# Designing a nanobody against an RNA polymerase alpha subunit

A phenylalanine sits in a target loop, flanked by helices rich in charged residues. This is the site the nanobody faces on the alpha subunit of DNA-directed RNA polymerase from Pirellulales, whose sequence here may cover just one domain. All structures and binding effects below are computed, and none has been tested experimentally.

Target: MSRIPLNQVELANQGMKDRLEMSTAEIGLAVRTTNCLEERGIFTVNDLLHCTREDLLSISNFGEKTLEEVYKSLEKIGFCRPVRPGRPR

Starting nanobody: EVQLVESGGGLVQAGGSLRLSCAASGSTSGLVRMGWYRQAPGKQRVVVASISSEDFIYYSNSVKGRFTISRDNAKNTVYLQMNSLKPEDTAVYYCWLRLRGLLLYWGQGTQVTVSS

Co-folded model of the target and the binder:
């Protein structure tokens, strides 16, 4: 039988919850970036994952360079960024 | 429309404790997070603590271990228990609430003064 035991499923779920609880500072975002996010009530990975690209770009002093920083930091801890139109081959 | 009512501020000696509360009313469908910011005289407003509707909690480093945020989902109320208060904690404390779509609402603020 190749199925993962139930306790391993519970441990995986806890690992996901721990990552979702990480703060924007804990995933390595710059202080400036974290301050921008916190002023809009965005504090954790879970908060970031519930924001659209458009939500984030609407933040003052938060442009494409800052968005790239956020997506790179999320990728380091296992969360994929949205696919952009026109991605090369 | 959302309204926020803060209470619990006041004057306290260093080392003491206060408990702030903030009740939200009105159109709170889509509530994502509630919390507290503070603004000391001559400084910018900064985050203190917040708690999401899924119970994900954030504390600023300056208050970790001393402050505890909690919520009562049935009443749309958030509490901030402030222990081991320092003069540096003196500020106007603002309750805030975020709905989906980055809609933010703020309370009028409650003064907390910590004397030495």
């Amino acid at each position: 039988m190749s199925r993962i035991p139930l306790n391993q499923v519970e441990l995986a779920n806890q690992g996901m919850k721990d990552r979702l609880e990480m703060s924007t500072a804990e995933i390595g975002l710059a202080v400036r970036t974290t301050n921008c996010l916190e002023e809009r009530g965005i504090f954790t990975v879970n908060d970031l994952l519930h924001c659209t690209r458009e939500d984030l770009l609407s933040i003052s002093n938060f442009g494409e360079k800052t968005l790239e920083e956020v997506y790179k930091s999320l990728e380091k801890i296992g969360f994929c960024r949205p696919v952009r139109p026109g991605r090369p081959r | 429309e959302v309204q926020l009512v803060e209470s619990g501020g006041g004057l306290v000696q260093a080392g003491g404790s206060l408990r702030l509360s903030c009740a939200a009313s009105g159109s709170t469908s889509g509530l994502v997070r509630m919390g507290w910011y503070r603004q000391a005289p001559g400084k910018q407003r900064v985050v203190v603590a917040s708690i999401s509707s899924e119970d994900f909690i954030y504390y600023s480093n300056s208050v970790k271990g001393r402050f505890t945020i909690s919520r009562d989902n049935a009443k749309n109320t958030v509490y901030l228990q402030m222990n081991s208060l320092k003069p540096e904690d003196t500020a106007v404390y603002y309750c805030w609430l975020r709905l989906r779509g980055l809609l933010l609402y703020w309370g009028q603020g409650t003064q907390v003064t910590v004397s030495s």

Numbering runs sequentially along each chain, not by an antibody scheme. That target phenylalanine, Phe43, is initially surrounded by the binder's Arg33, Tyr37, Val47, Ser50, Tyr58 and Trp96. Each round edits the binder and compares it with the reference, the best design so far.

## Round 1

What does Phe56 to Tyr in CDR2 do?

Result: Predicted binding is essentially unchanged, so Phe stays. Both rings lie against the target's Leu20, Glu21 and Asn46, although Tyr loses Lys17. The added hydroxyl appears tolerated.

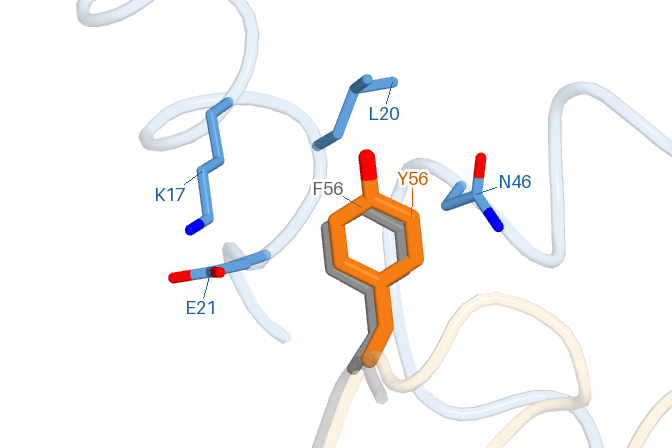
Phe56 to Tyr beside Lys17, Leu20, Glu21 and Asn46, with the old side chain gray, the new one orange and target residues blue. Throughout, dashed lines are the polar contacts of just the one model drawn; the description keeps to bonds found in a majority of the models.

## Round 2

How do Arg33 to Lys (CDR1), Ser50 to Lys (CDR2) and Leu102 to Thr (CDR3) fare together?

Result: Predicted binding is weaker, and the binder's placement becomes uncertain. Arg33 had hydrogen-bonded to the target's Thr44 and formed a salt bridge with its Asp47, Ser50 had touched Phe43, and Leu102 had rested on the target's Ile42 and Asp55. Any of the edits could be responsible.

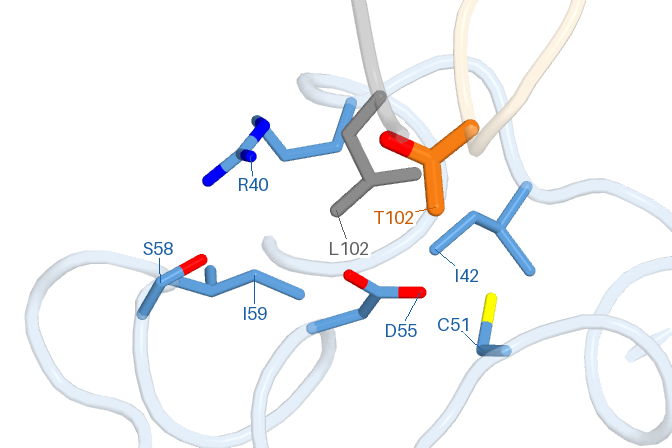
Leu102 to Thr near the target's Arg40, Ile42 and Asp55.

## Round 3

What follows from Ser52 to Ala in CDR2?

Result: The modelled interface deteriorates, leaving no reliable binding arrangement. Ser52 had no consistent target contact, so the contacts do not explain this.

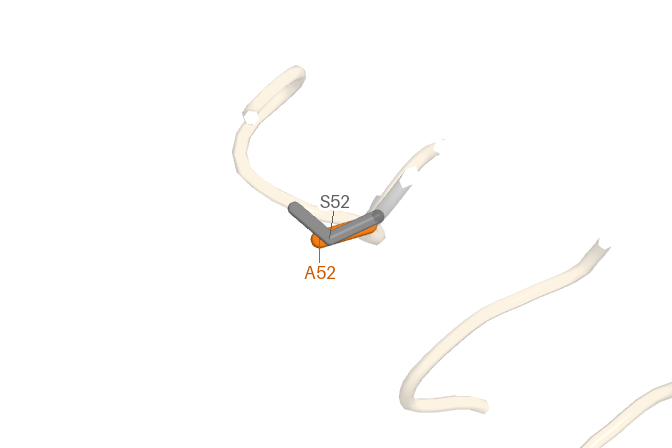
Ser52 to Ala, with no target residue near enough to draw.

## Round 4

What about Phe56 to Arg in CDR2?

Result: The edit is predicted to impair binding, and the complex becomes poorly defined. Arg might seem a partner for the target's Glu21, but the patch includes Leu20 and positively charged Lys17. A flat ring probably covers it better than a flexible, charged chain.

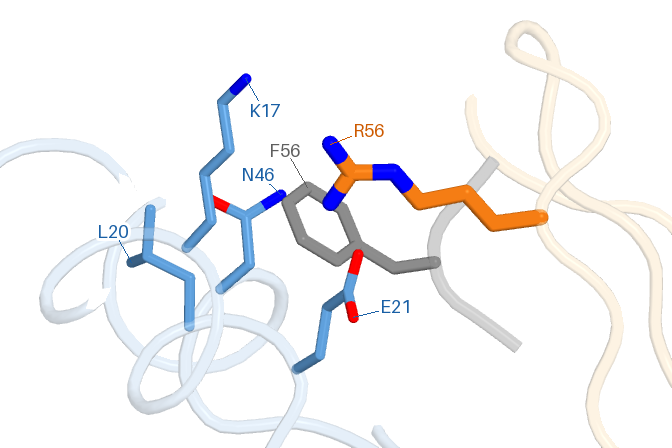
Phe56 to Arg beside the target's Lys17, Leu20, Glu21 and Asn46.

## Round 5

What happens with Ser50 to Tyr and Tyr58 to Pro in CDR2, plus Leu102 to Phe in CDR3?

Result: Predicted binding is reduced, with no dependable placement. Tyr58 had touched the target's Ser23 and Phe43 and hydrogen-bonded to its Glu38. Proline lacks that ring and hydroxyl, while the other edits add bulk at existing contacts. Their effects cannot be separated.

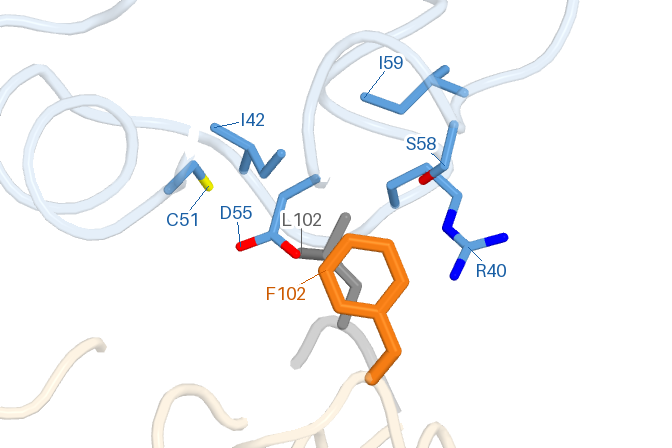
Leu102 to Phe, overlaid on the earlier pose near the target's Arg40, Ile42 and Asp55.

## Round 6

How do Asp55 to Gly and Phe56 to Tyr in CDR2 combine with Leu104 to Gln in CDR3?

Result: Predicted binding is much stronger, and this becomes the reference. Position 55 has no steady contact before or after, Tyr56 sits as in round 1, and Gln104 touches the target's Arg40 as Leu did. The binder's Arg98 trades its salt bridge with the target's Asp47 for a hydrogen bond to the Arg40 backbone, and Leu102 now leans on Arg40.

Tyr56 alone was neutral, which suggests a role for the other edits or the combination. Removing an acid near the target's Glu21 might ease repulsion.

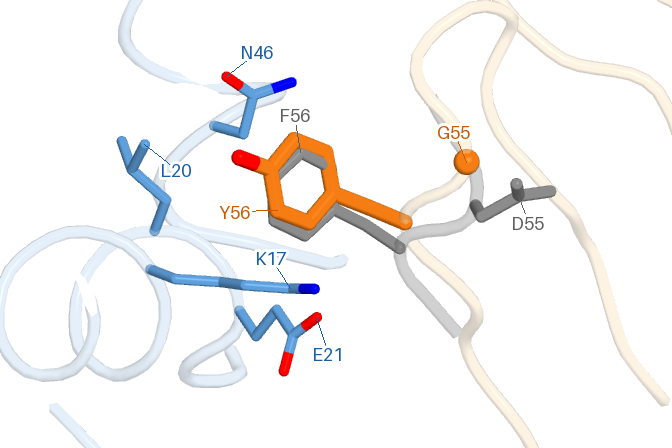
Phe56 to Tyr and Asp55 to Gly near the target's Lys17, Leu20, Glu21 and Asn46.

## Round 7

What does Ser52 to Ala do in this background?

Result: Predicted binding is improved, and Ala52 is kept. Neither residue steadily touches the target. The reversal from round 3 may reflect CDR2 shape after the nearby edits, but the contacts offer no explanation.

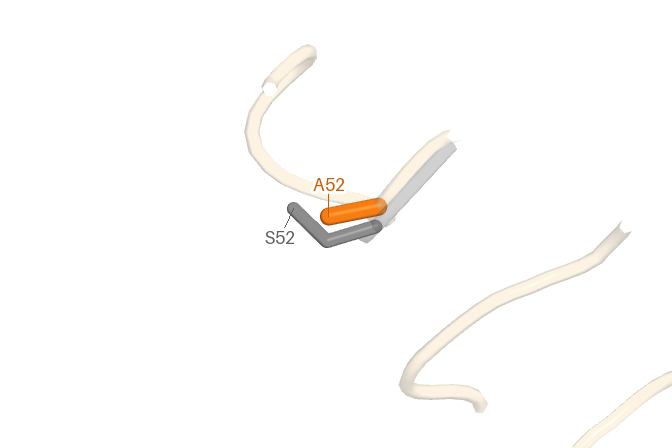
Ser52 to Ala, with no target residue within drawing range.

## Round 8

What comes of Gly30 to Ser in CDR1?

Result: Predicted binding stays about level, and Gly remains. Neither residue makes a lasting target contact, which fits the indifference.

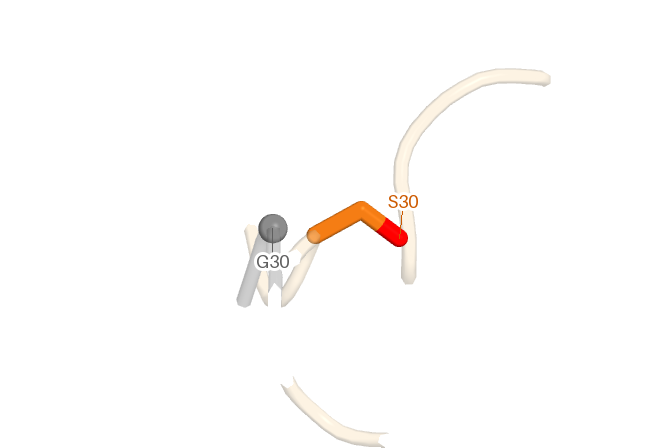
Gly30 to Ser, with no target residue close enough to show.

## Round 9

What about Trp96 to Gly with Leu102 to Glu, both in CDR3?

Result: The modelled interface deteriorates sharply and loses its defined arrangement. Trp96 had covered the target's Gly41 and Phe43, while Leu102 met its Arg40, Ile42, Asp55 and Ile59. Gly removes a broad ring, and Glu brings charge toward isoleucines and another acid. Either could be costly.

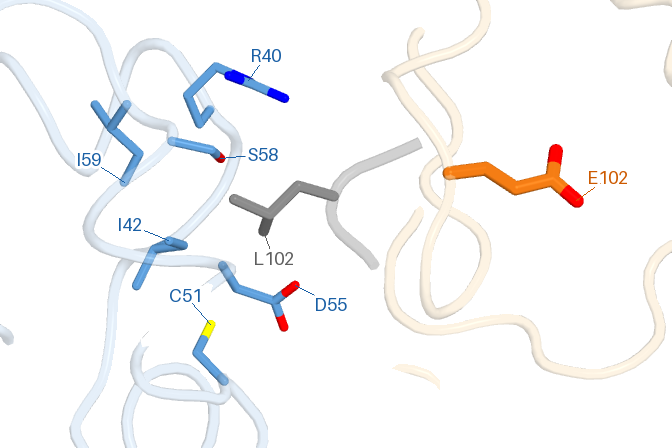
Leu102 to Glu, overlaid on the earlier pose near the target's Arg40, Ile42, Asp55 and Ile59.

## Round 10

How do Arg33 to Thr in CDR1 and Ser50 to Asp and Tyr56 to Gln in CDR2 fare?

Result: Predicted binding is far weaker, with no trustworthy placement. Thr cannot replace the salt bridge to the target's Asp47, Asp puts charge beside Phe43, and Gln removes the ring over the target's Leu20. Each is a plausible contributor.

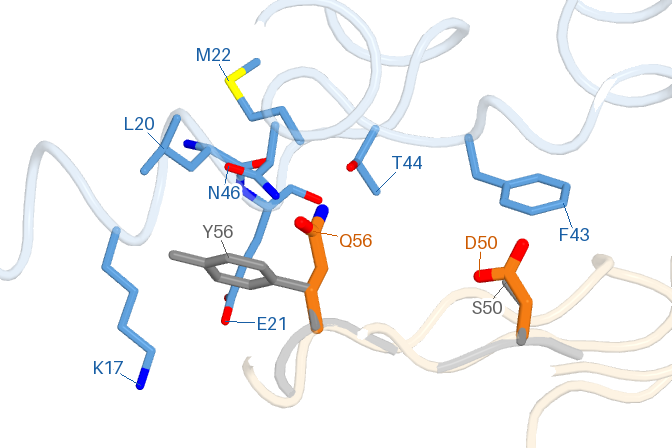
Tyr56 to Gln and Ser50 to Asp, overlaid on the earlier pose near the target's Leu20, Glu21, Phe43 and Asn46.

## Round 11

What does Leu99 to Asp in CDR3 do?

Result: It is predicted to improve binding and joins the reference. Position 99 has no steady contact either way, so the effect is probably indirect. The binder's Arg98 regains its salt bridge with the target's Asp47, and the binder's Ile57 backbone hydrogen-bonds to Glu21. Meanwhile Tyr37 and Tyr58 lose their hydrogen bonds to the target's Glu38, and Leu102 leaves the target's Ile59.

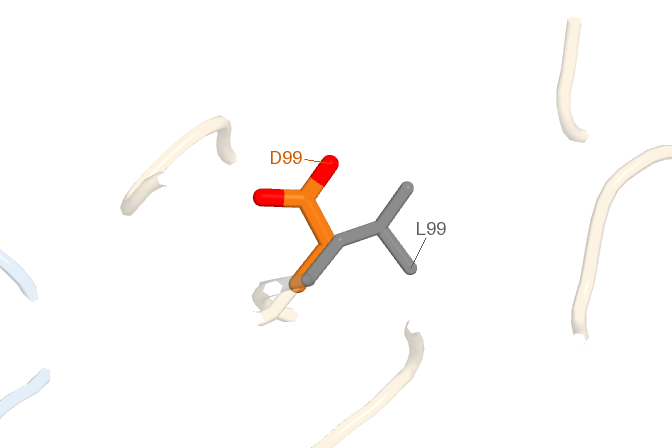
Leu99 to Asp, with no target residue near enough to draw.

## Round 12

What happens with Ser50 to Tyr alone in CDR2?

Result: Predicted binding is greatly reduced, and the binder finds no settled position. Ser50 already touches the target's Phe43, so a ring here probably crowds the pocket instead of stacking.

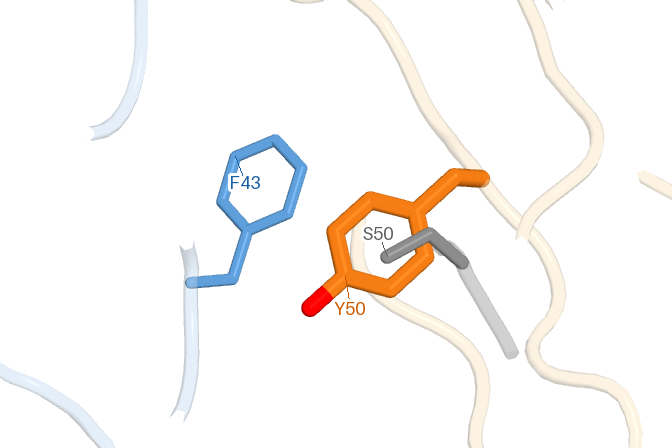
Ser50 to Tyr beside the target's Phe43.

## Round 13

What follows from Leu103 to Arg in CDR3?

Result: Predicted binding is weaker. Neither side chain consistently reaches the target. The binder's Tyr56 loses the target's Lys17, a contact present in the reference, while Tyr37 meets Phe43 and both Tyr37 and Tyr58 bond to the target's Glu38 again. These shifts give no clear cause, but regaining those bonds is evidently not enough.

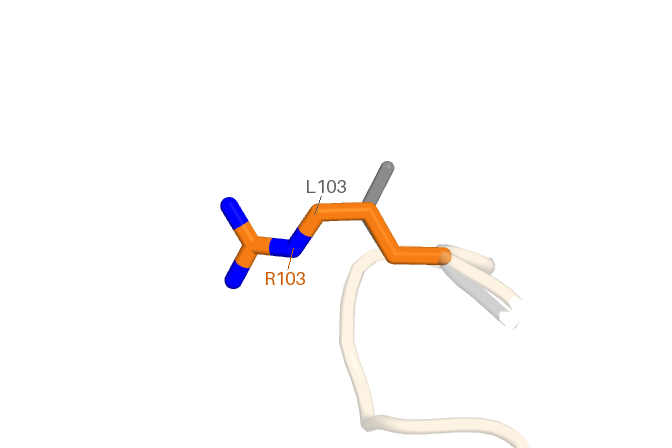
Leu103 to Arg, with no target residue within drawing range.

## Round 14

How do Ser50 to Arg and Gly55 to Met in CDR2 combine with Arg98 to His in CDR3?

Result: The modelled interface deteriorates badly, and placement is unclear. Arg98 had bonded to the target's Gly41 backbone and Asp47, a reach that shorter, mostly neutral His is unlikely to match. Gly55 only grazed the target's Glu21. Crowding at position 50 could also explain the loss.

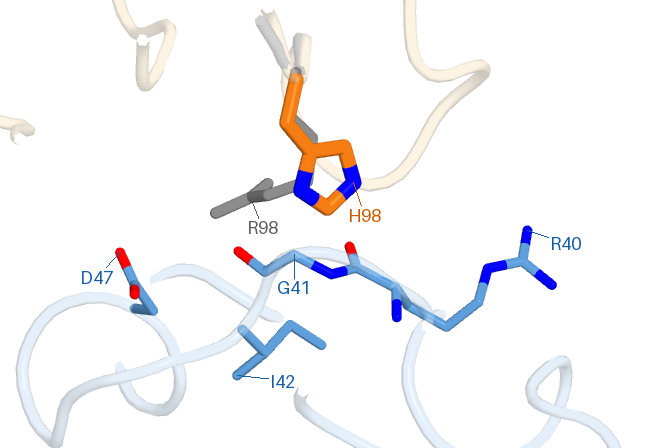
Arg98 to His, overlaid on the earlier pose near the target's Arg40, Gly41, Ile42 and Asp47.

## Round 15

What about Ser50 to Arg in CDR2 with Arg100 to Trp and Leu102 to Ile in CDR3?

Result: Predicted binding is much weaker, without a convincing arrangement. Arg100 had brushed the target's His50 and Asp55, and Leu102 lay against its Ile42 and Asp55. Bulk beside Phe43 is again suspect, though the CDR3 edits may contribute.

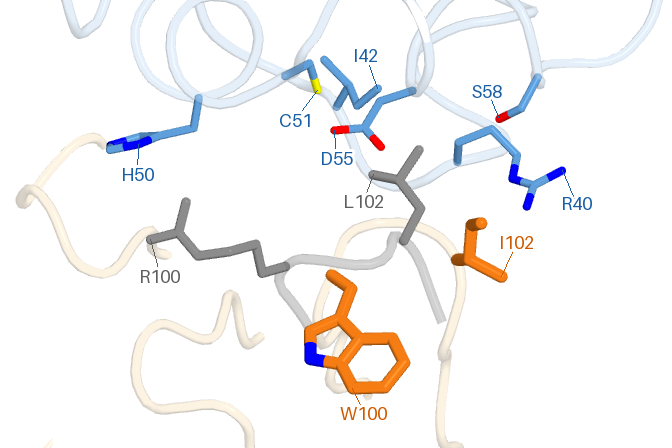
Leu102 to Ile and Arg100 to Trp, overlaid on the earlier pose near the target's Ile42, His50 and Asp55.

## Round 16

What comes of Arg33 to Gly in CDR1 with Glu54 to Ile and Tyr56 to Phe in CDR2?

Result: Together they are predicted to impair binding severely, leaving the placement unresolved. Gly cannot bond to the target's Thr44 and Asp47 as Arg33 did, and Ile cannot replace Glu54's hydrogen bonds to its Asn46 and His50. Round 1 makes Phe56 the least likely cause.

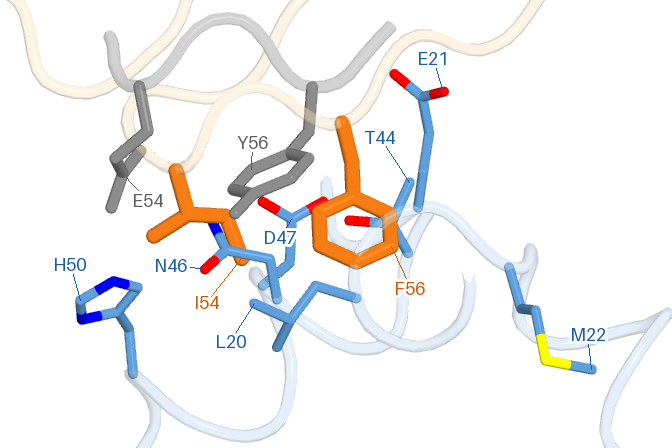
Tyr56 to Phe and Glu54 to Ile, overlaid on the earlier pose near the target's Leu20, Glu21, Asn46 and His50.

## Round 17

What does Trp96 to Met in CDR3 do?

Result: Predicted binding is reduced. Met only skims the target's Gly41 and no longer meets Phe43, suggesting that the broad ring matters. The binder also loses contacts with the target's Lys17 and His50 and its backbone bond to Glu21. A new salt bridge from framework Arg45 to the target's Glu39, and renewed Tyr37 contacts, do not compensate.

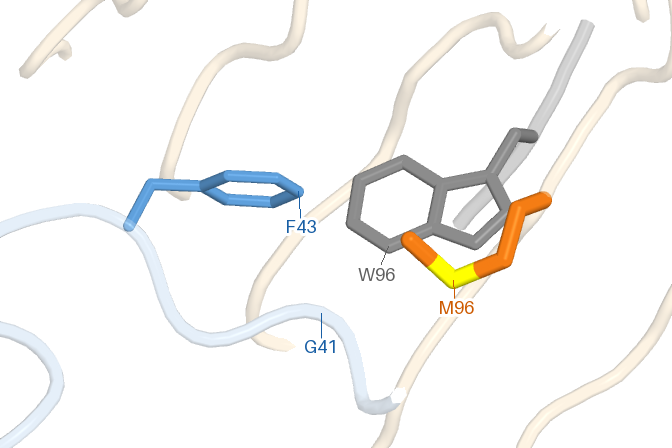
Trp96 to Met beside the target's Gly41 and Phe43.

## Round 18

How do Thr28 to Ile and Val32 to Asn fare in CDR1?

Result: The modelled interface improves, and both are kept. Neither position steadily contacts the target before or after. A change in loop shape is possible, but neither edit can be credited alone.

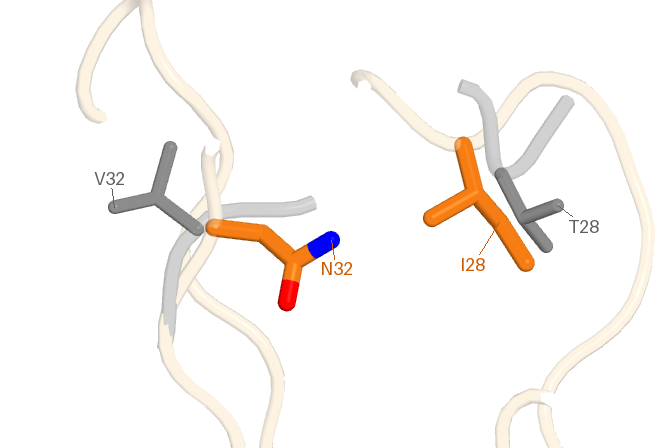
Thr28 to Ile and Val32 to Asn, with no target residue close enough to show.

## What the target wants

The round 18 design is the best overall, with a confidently modelled interface and far stronger predicted binding than the start. It carries Ile28, Asn32, Ala52, Gly55, Tyr56, Asp99 and Gln104.

Final nanobody: EVQLVESGGGLVQAGGSLRLSCAASGSISGLNRMGWYRQAPGKQRVVVASIASEGYIYYSNSVKGRFTISRDNAKNTVYLQMNSLKPEDTAVYYCWLRDRGLLQYWGQGTQVTVSS

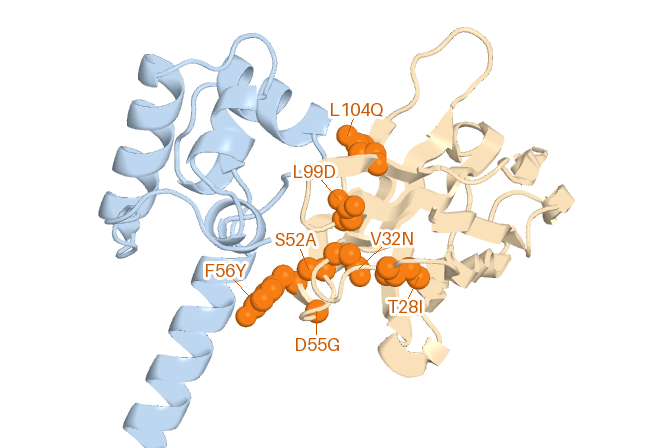
The final complex, with the target pale blue, the binder pale orange and side chains that differ from the start as orange spheres.

The predictions favor enclosing the target's Phe43 with the binder's Arg33, Val47, Tyr58, a broad Trp96 and a small Ser50. They also favor Phe or Tyr at binder position 56, over the target's Leu20, Glu21 and Asn46.

Around this core, the favored design keeps Arg33 and Arg98 paired with the target's Asp47, Glu54 bonded to its Asn46 and His50, and Leu102 against its Ile42. These binder residues were changed only in combinations, so their individual importance is less certain.

The predictions argue against bulk at binder position 50, Arg at 56 or 103, and a smaller side chain at 96. Gains came largely with edits outside the direct contacts, and such edits are worth rechecking whenever their neighbors change.